Reshaping a nanobody against hydroxyacylglutathione hydrolase GloC

This site on GloC, a hydroxyacylglutathione hydrolase from Pseudomonadota, posed a mixed chemical problem. Aromatic and aliphatic side chains lay beside loops with exposed polar groups, so a binder had to cover greasy surface without stranding hydrogen-bond partners. All structures and binding outcomes here were computed, and none was measured.

The target: MYGFPNVRSFIPDRWLAQGDTVRFGNVELQVLHCPGHTPGHVVFFSDAARLAFVGDVLFKGSVGRTDFPRGDFDALMDSIRLKLWPLGDDVTFISGHGPSSTFGEERKYTPFLSGRFG

The starting nanobody: QVQLVESGGGLVQPGGSLRLSCAASGITGDVLATGWYRQAPGKQRELVARSVLGDTPYYADSVKGRFTISRDNDKSTVYLQMNSLKPEDTAVYYCNILEVDIRRGTLNLSWGQGTQVTVSS

Predicted starting complex, target first:
């Protein structure tokens, strides 16, 4: 059965901030603060695996919702452009739900991210 | 604990084909991702293909349309089918597997030792 880590259940007793690292088994994850969907949203990145766990920040073909009271579309776009794209086009990301994709695919082809609609 | 053994490399003429195998043993979690990387002498290791949980695989632009990653879960084996090989594909090819164990809250990334592919006339 498919599953991926629920990072919130792994680190219930810690504050996580931009630049922190956390370890799950033999994999070290860099923590990136990526607000916009919520003010406190973080993304986890493994450079060794070239994988990122992005929760609700980014999905295949779309971005996270920002129309909740604490949502901020400009912050979400800044998070993606300033924190995620620099990690590399080859990085596969795993969202909170739905299929995976790569940063390169979404940067090039997804509306709001590619410049075709924004 | 997890051991990955690549095989299927060798010397082949341009335009030829090879099928690499990566046999895994000792896997105790769920396989989240499988990948093939290559490293030519004096160059950095580069990602060639990656499959995440049966989603559409990623391929580097230099190999799209020529290489296909696949796996056989019953045999715990990952494959890389390489067609229309070019001298530029010459490298040591490595597989890796990322497994997740949700009960333990762990990730485990394992690498093979590599298999040489040489494309030369």
């Amino acid at each position: 059965m498919y599953g991926f880590p629920n990072v919130r259940s792994f680190i219930p007793d810690r504050w996580l901030a931009q630049g922190d690292t956390v370890r799950f088994g033999n994999v070290e994850l860099q923590v990136l603060h990526c607000p916009g969907h919520t003010p406190g949203h973080v993304v986890f990145f493994s450079d060794a695996a070239r994988l990122a766990f992005v929760g609700d920040v980014l999905f295949k073909g779309s971005v996270g919702r920002t129309d909740f009271p604490r949502g901020d579309f400009d912050a979400l776009m800044d998070s993606i452009r300033l924190k995620l794209w620099p990690l590399g086009d080859d990085v596969t990301f795993i969202s909170g739900h739905g299929p995976s994709s790569t940063f390169g695919e979404e940067r090039k082809y997804t509306p709001f991210l590619s410049g075709r609609f924004g | 604990q997890v051991q990955l053994v690549e095989s299927g490399g060798g010397l082949v003429q341009p335009g030829g084909s090879l099928r690499l195998s990566c046999a895994a043993s000792g896997i105790t979690g769920d396989v989240l991702a499988t990948g093939w990387y290559r490293q030519a002498p004096g160059k950095q290791r580069e990602l060639v293909a990656r499959s995440v949980l049966g989603d559409t695989p990623y391929y580097a632009d230099s190999v799209k349309g020529r290489f296909t990653i696949s796996r056989d879960n019953d045999k715990s084996t990952v494959y890389l089918q390489m067609n229309s090989l070019k001298p530029e594909d010459t490298a040591v090819y490595y597989c890796n597997i990322l497994e997740v164990d949700i009960r333990r809250g762990t990730l485990n990334l394992s690498w093979g030792q590599g298999t040489q592919v040489t494309v030369s006339s």

Numbering runs sequentially along each chain, with no antibody scheme. Swaps were always in the nanobody, and each design was built on the running best.

The first design swapped D to E at position 30, G to R at 105 and L to M at 107. D30 had no steady contact, G105 grazed target F10 and F24, and L107 lay against target F24, V27 and F53, pairing its backbone with F24 and N26. After these swaps, predicted affinity was higher, and this became the running best. E30 stayed out of contact, M107 kept leucine's partners, and R105 rested on target F10 and hydrogen-bonded to its backbone. That new reach may have helped, though no swap was tested alone.

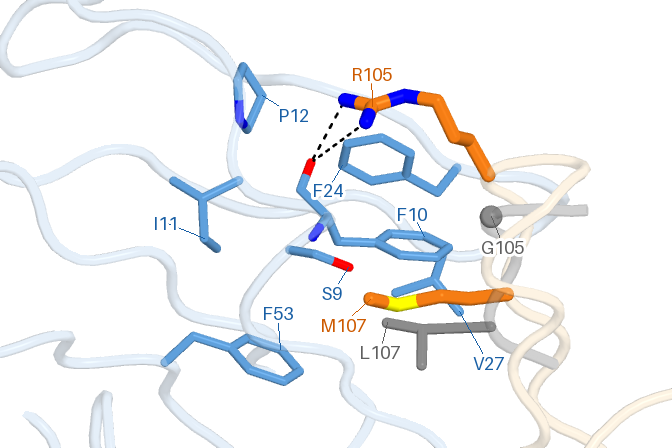
L to M at 107 and G to R at 105 near target F10, F24, V27 and F53, with old side chains gray, new ones orange and target residues blue. Only one of the repeated predictions is pictured each time, with dashes for its possible hydrogen bonds; the description keeps to bonds found in a majority of the models.

Next came G to L at position 54, N to H at 108 and L to M at 109. G54 had no lasting partner, N108 and the L109 backbone hydrogen-bonded to target N26, and L109 touched target A48 and A49. Relative to the running best, the modelled interaction was about as strong. L54 found no partner, while H108 and M109 preserved the old contacts. Small gains and lost backbone bonds elsewhere may have cancelled.

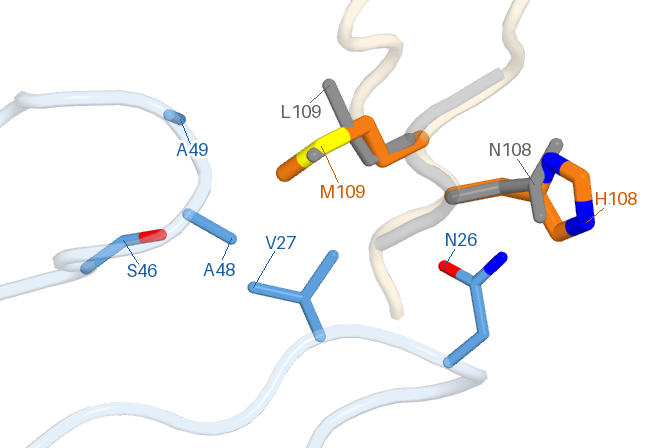
L to M at 109 and N to H at 108 beside target N26, A48 and A49.

Another design swapped only D to F at position 55, where aspartate had touched target P99 and hydrogen-bonded to the side chain and backbone of S100. The variant's predicted affinity decreased. F55 leaned on both residues, but a phenyl ring cannot make those bonds, and the packing apparently did not compensate.

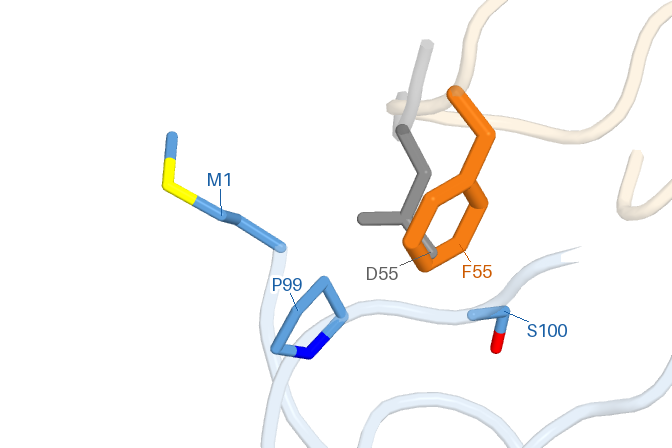
D to F at 55 beside target P99 and S100.

Then came R to Y at position 50, M to Y at 107 and L to H at 109. Nanobody R50 had hydrogen-bonded to target T92 and the backbone of A49 and R50; M107 had covered target F24, V27 and F53, and L109 the two alanines. Predicted engagement faded sharply. No reliable pose emerged, so the contacts could not explain the loss, though three new rings may have been hard to fit.

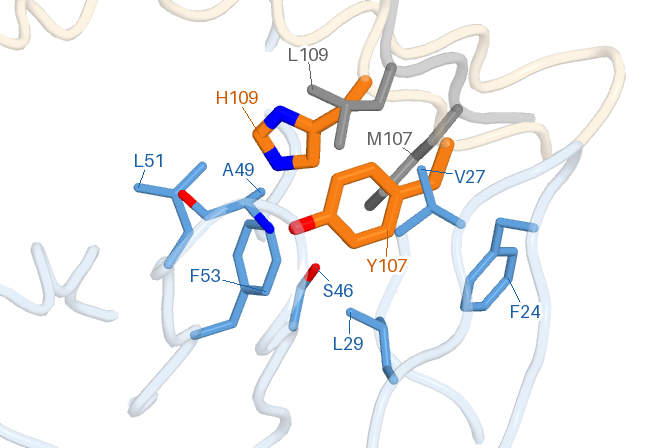
M to Y at 107 and L to H at 109, laid onto the earlier pose near target F24, V27, A49 and F53.

The following design swapped L to K at position 32 and R to Q at 105, residues that had touched target F53 and I94, and F10, respectively. Here, computed binding was essentially unaffected. K32 turned to target G3 and F4, while Q105 touched P5 and F10 without the backbone bond. Both positions seemed able to trade contacts.

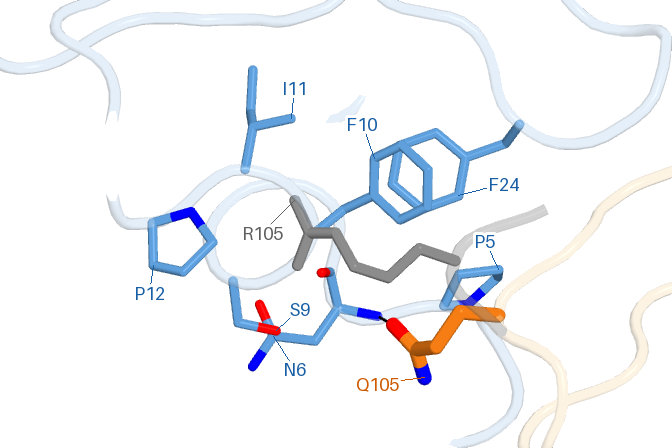
R to Q at 105 near target P5 and F10.

A single swap followed, I to L at position 102, which sat against target P5 and F10. Afterward, predicted affinity was about the same. Leucine kept both partners, suggesting that either branching pattern suited this nonpolar spot.

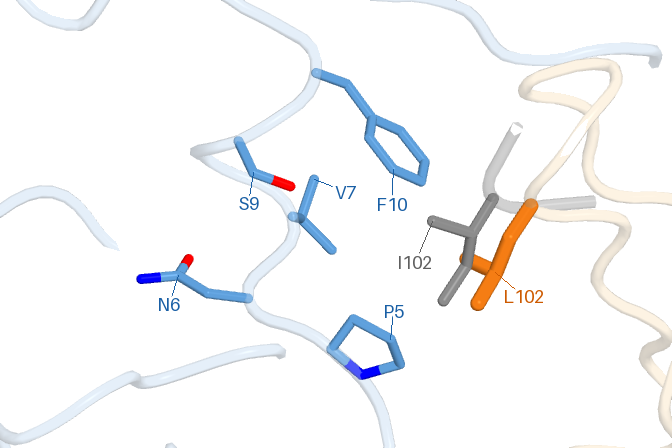
I to L at 102 against target P5 and F10.

Next were R to S at position 105, which had bonded to target F10, and L to D at 109, which had covered target A48 and A49. Relative to the running best, the predicted interaction was weaker. S105 touched F10 without the hydrogen bond, and D109 kept its backbone bond to N26 but left the alanines. A carboxylate was probably a poor partner for their methyl groups.

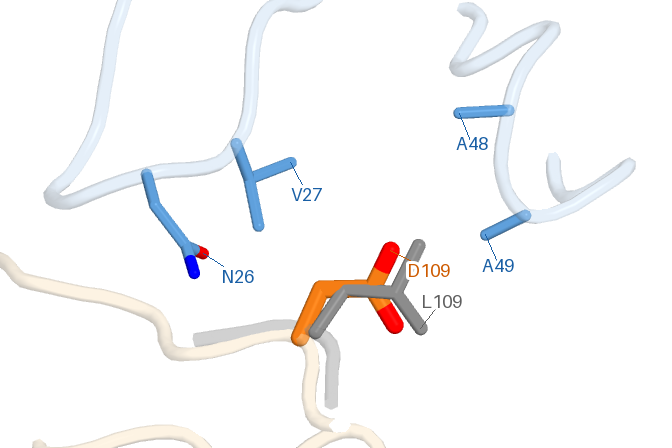
L to D at 109 near target N26, A48 and A49.

Another design swapped V to F at position 52 and L to V at 53. V52 had rested on target T92 and I94, and L53 on target F4. This variant's computed affinity decreased. F52 added target L51 and S100, but V53 no longer reached F4, and nanobody L32 lost target F53 and I94. The ring may have displaced its neighbors, though the shortened position 53 could also have contributed.

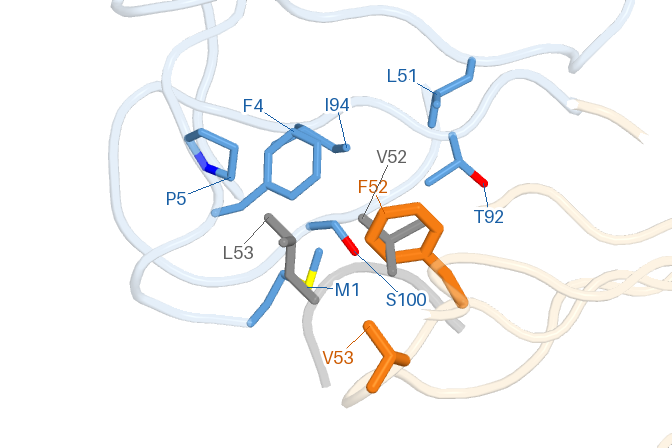
V to F at 52 and L to V at 53 near target F4, L51, T92 and I94.

Then came T to I at position 106, which only brushed target F10, F24 and G25. Predicted engagement remained steady. Isoleucine was just as peripheral, so its greasier side chain presumably had little to bury.

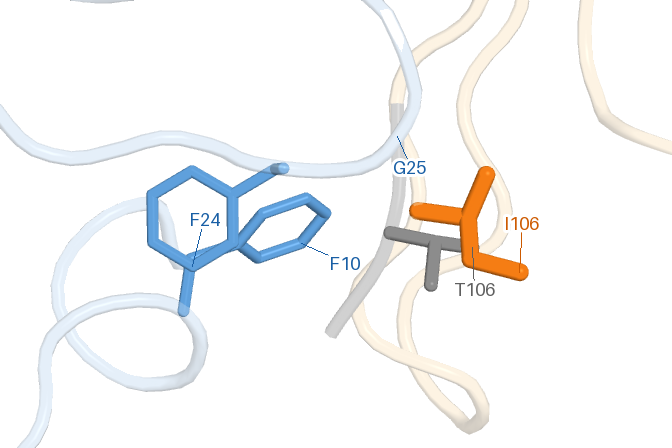
T to I at 106 near target F10, F24 and G25.

The next design swapped L to T at position 32, L to Q at 53 and G to Y at 54. L32 had touched target F53 and I94, L53 target F4, and G54 nothing steadily. As for predicted binding, it hardly changed. T32 moved onto F4, Q53 skimmed target Y2, G3 and F4, and Y54 stayed free. This edge seemed forgiving.

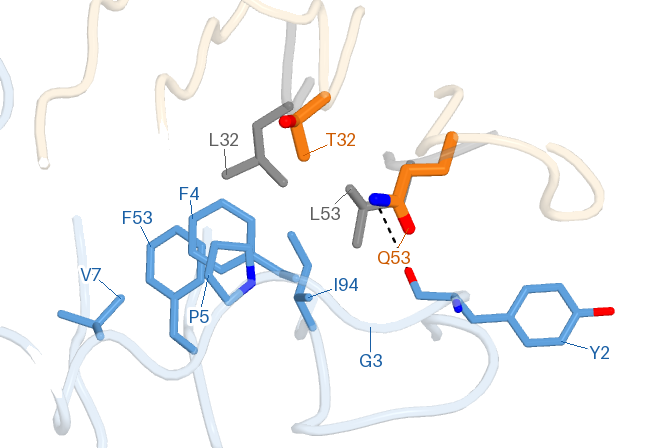
L to T at 32 and L to Q at 53 near target F4, F53 and I94.

Then T went to H at position 106 and L to W at 109. T106 had been marginal, while L109 had lain on target A48 and A49. After these swaps, predicted affinity was far lower. H106 touched target G25, and W109 reached V27, A49 and L51, but nanobody M107 lost its backbone bond to target F24 and I102 lost P5. The indole may have been too bulky for the loop to seat well.

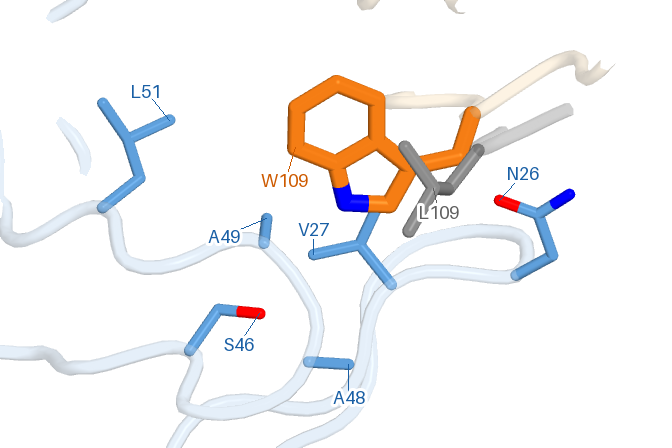
L to W at 109 among target V27, A48, A49 and L51.

Another design combined R to Y at position 50, G to S at 54 and R to N at 105. The arginines had bonded around target A49, R50 and T92, and to F10, respectively; G54 had been free. Relative to the running best, the modelled interaction was much weaker. The nanobody docked differently, with Y50 on target F24 through V27, N105 on L16 and V42, and S54 unengaged. Both designs containing Y50 had lost the original pose, suggesting a poor fit, though it was never tested alone.

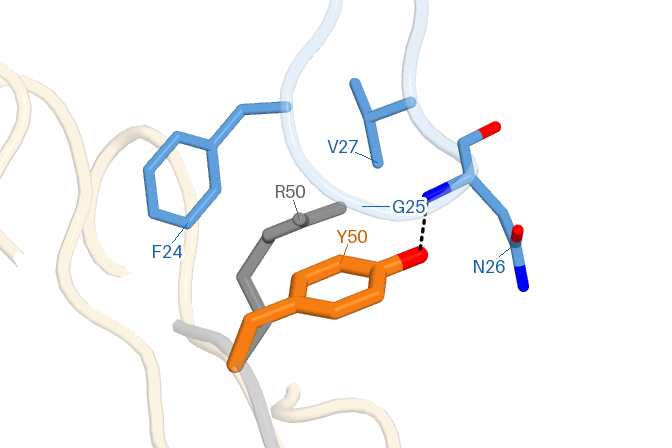
R to Y at 50 near target F24, G25, N26 and V27, with the old binder laid onto the new pose.

Next came L to Q at position 98, D to T at 101 and L to W at 109. L98 had grazed target V27 and L51, D101 had grazed F10, and L109 had covered A48 and A49. The variant's predicted affinity decreased steeply. Q98 barely reached target A49 and L51, T101 had no steady partner, and W109 spread over V27, S46, A49, L51 and F53. Tryptophan again accompanied a large loss despite its wider contacts, although a polar Q98 beside nonpolar surface may also have hurt.

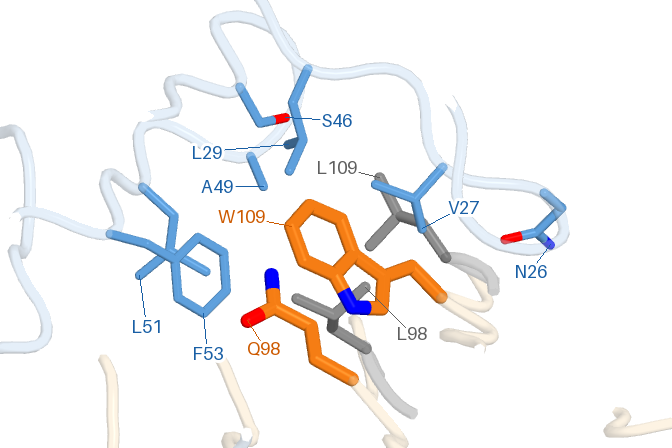
L to W at 109 and L to Q at 98 near target V27, A49, L51 and F53.

The following design swapped L to F at position 98 and D to S at 101, both only lightly in touch with the target. Predicted engagement intensified, making this the running best. F98 settled against target V27, A49, L51 and F53, nanobody M107 gained target V7 and L29, and S101 still only skimmed F10. The ring plausibly filled space that leucine had left, though removing the aspartate's charge may have contributed.

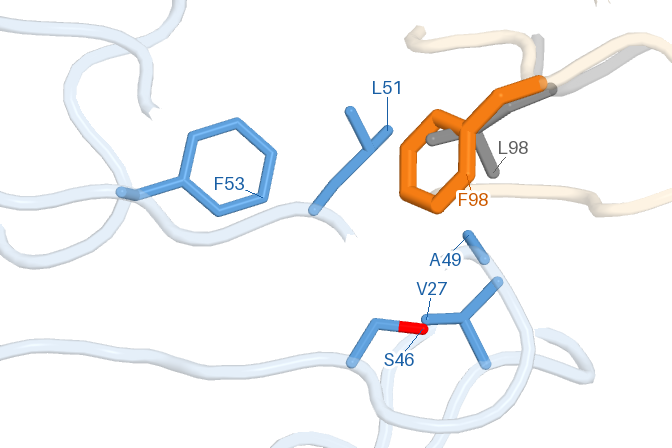
L to F at 98 against target V27, A49, L51 and F53.

Then came L to S at position 53 and R to S at 105, which now simply rested on target F4 and F10, respectively. Here, modelled binding was largely unaffected. S53 barely reached F4, and S105 kept F10. Neither long side chain seemed essential, which pointed toward D109 and F52 in the earlier losses, albeit on a different background.

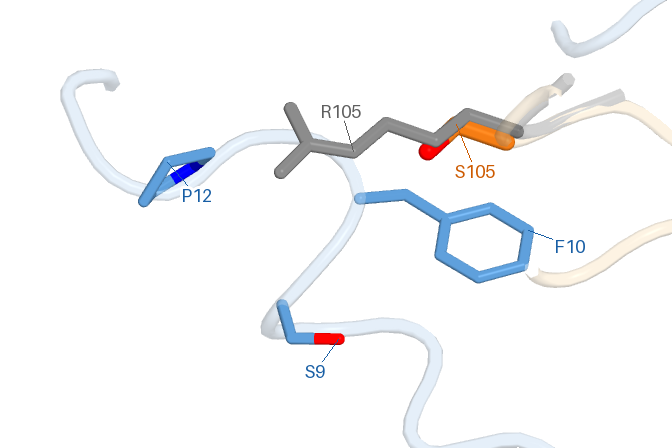
R to S at 105 near target S9, F10 and P12.

Another design swapped only R to S at position 50. The arginine had hydrogen-bonded to target T92 and the backbone of A49, R50 and D90. After the swap, predicted affinity was higher, and this became the running best. S50 hardly touched T92, but nanobody L47 now met target R50 and D90. Perhaps arginine's bonds had not repaid the cost of burying a bulky cation near the target's own arginine.

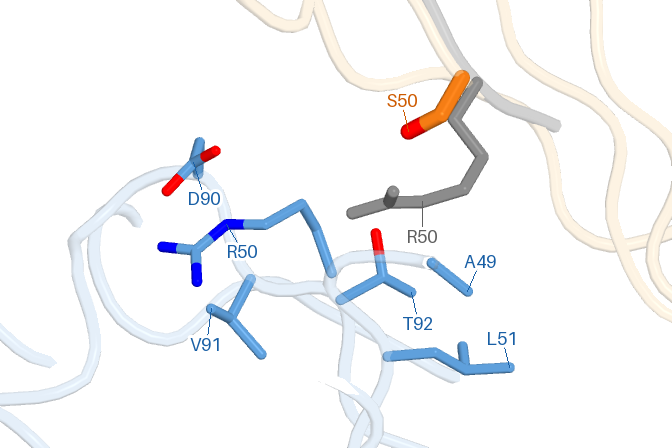
R to S at 50 near target A49, R50, D90 and T92.

Next were S to M at position 50, D to N at 55 and S to L at 101. The serines had brushed target T92 and F10, while D55 had hydrogen-bonded to target S100. Relative to the running best, the predicted interaction was far weaker. The pose shifted, and none of the new residues held a steady contact. Renewed bulk at 50 or loss of the carboxylate at 55 could have been responsible, but the swaps were not separated.

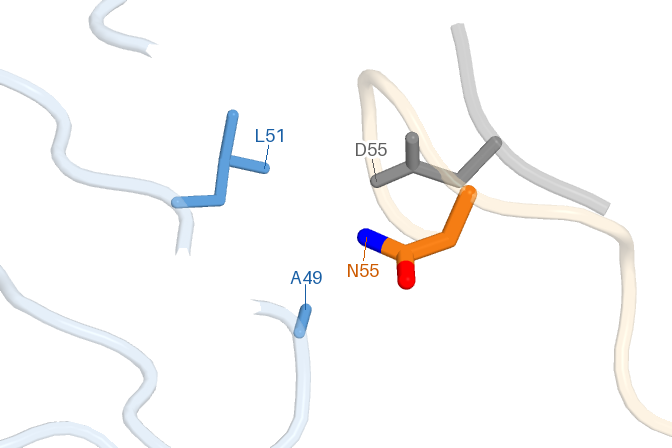
D to N at 55 with target A49 and L51, the old binder laid onto the new pose.

The overall best therefore carried E30, S50, F98, S101, R105 and M107. It was predicted to bind far better than the start, with a confidently modelled interface.

Its sequence: QVQLVESGGGLVQPGGSLRLSCAASGITGEVLATGWYRQAPGKQRELVASSVLGDTPYYADSVKGRFTISRDNDKSTVYLQMNSLKPEDTAVYYCNIFEVSIRRRTMNLSWGQGTQVTVSS

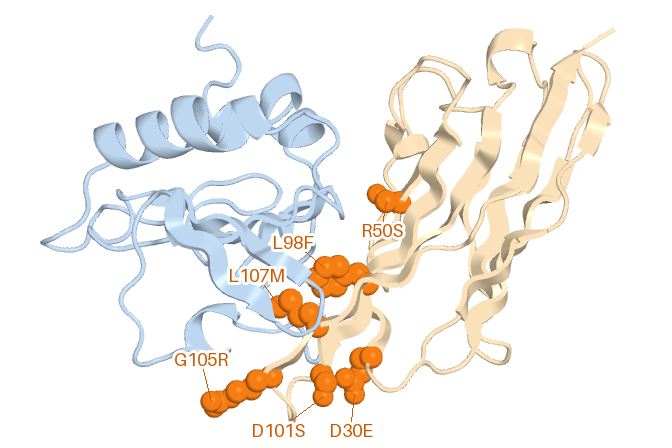
The final complex, with the target pale blue, the nanobody pale orange and side chains differing from the start as orange spheres.

The predictions favored nonpolar cover for the target patch around F24, V27, L51 and F53, supplied by nanobody F98 and M107. They favored a medium nonpolar residue, leucine or methionine, at 109 over target A48 and A49, with its backbone bonded to N26 and a hydrogen-bonding neighbor at 108. On the other side, they favored aspartate at 55 for target S100, compact valine at 52, and a small serine at 50, the only gain traced to a single swap.

Nanobody positions 32, 53, 54, 105 and 106 tolerated some variety. The predictions argued against phenylalanine at 55 and, less directly because other swaps came along, against tyrosine or methionine at 50, phenylalanine at 52, and tryptophan or aspartate at 109. Extra bulk seemed to pay only where the target had room for it.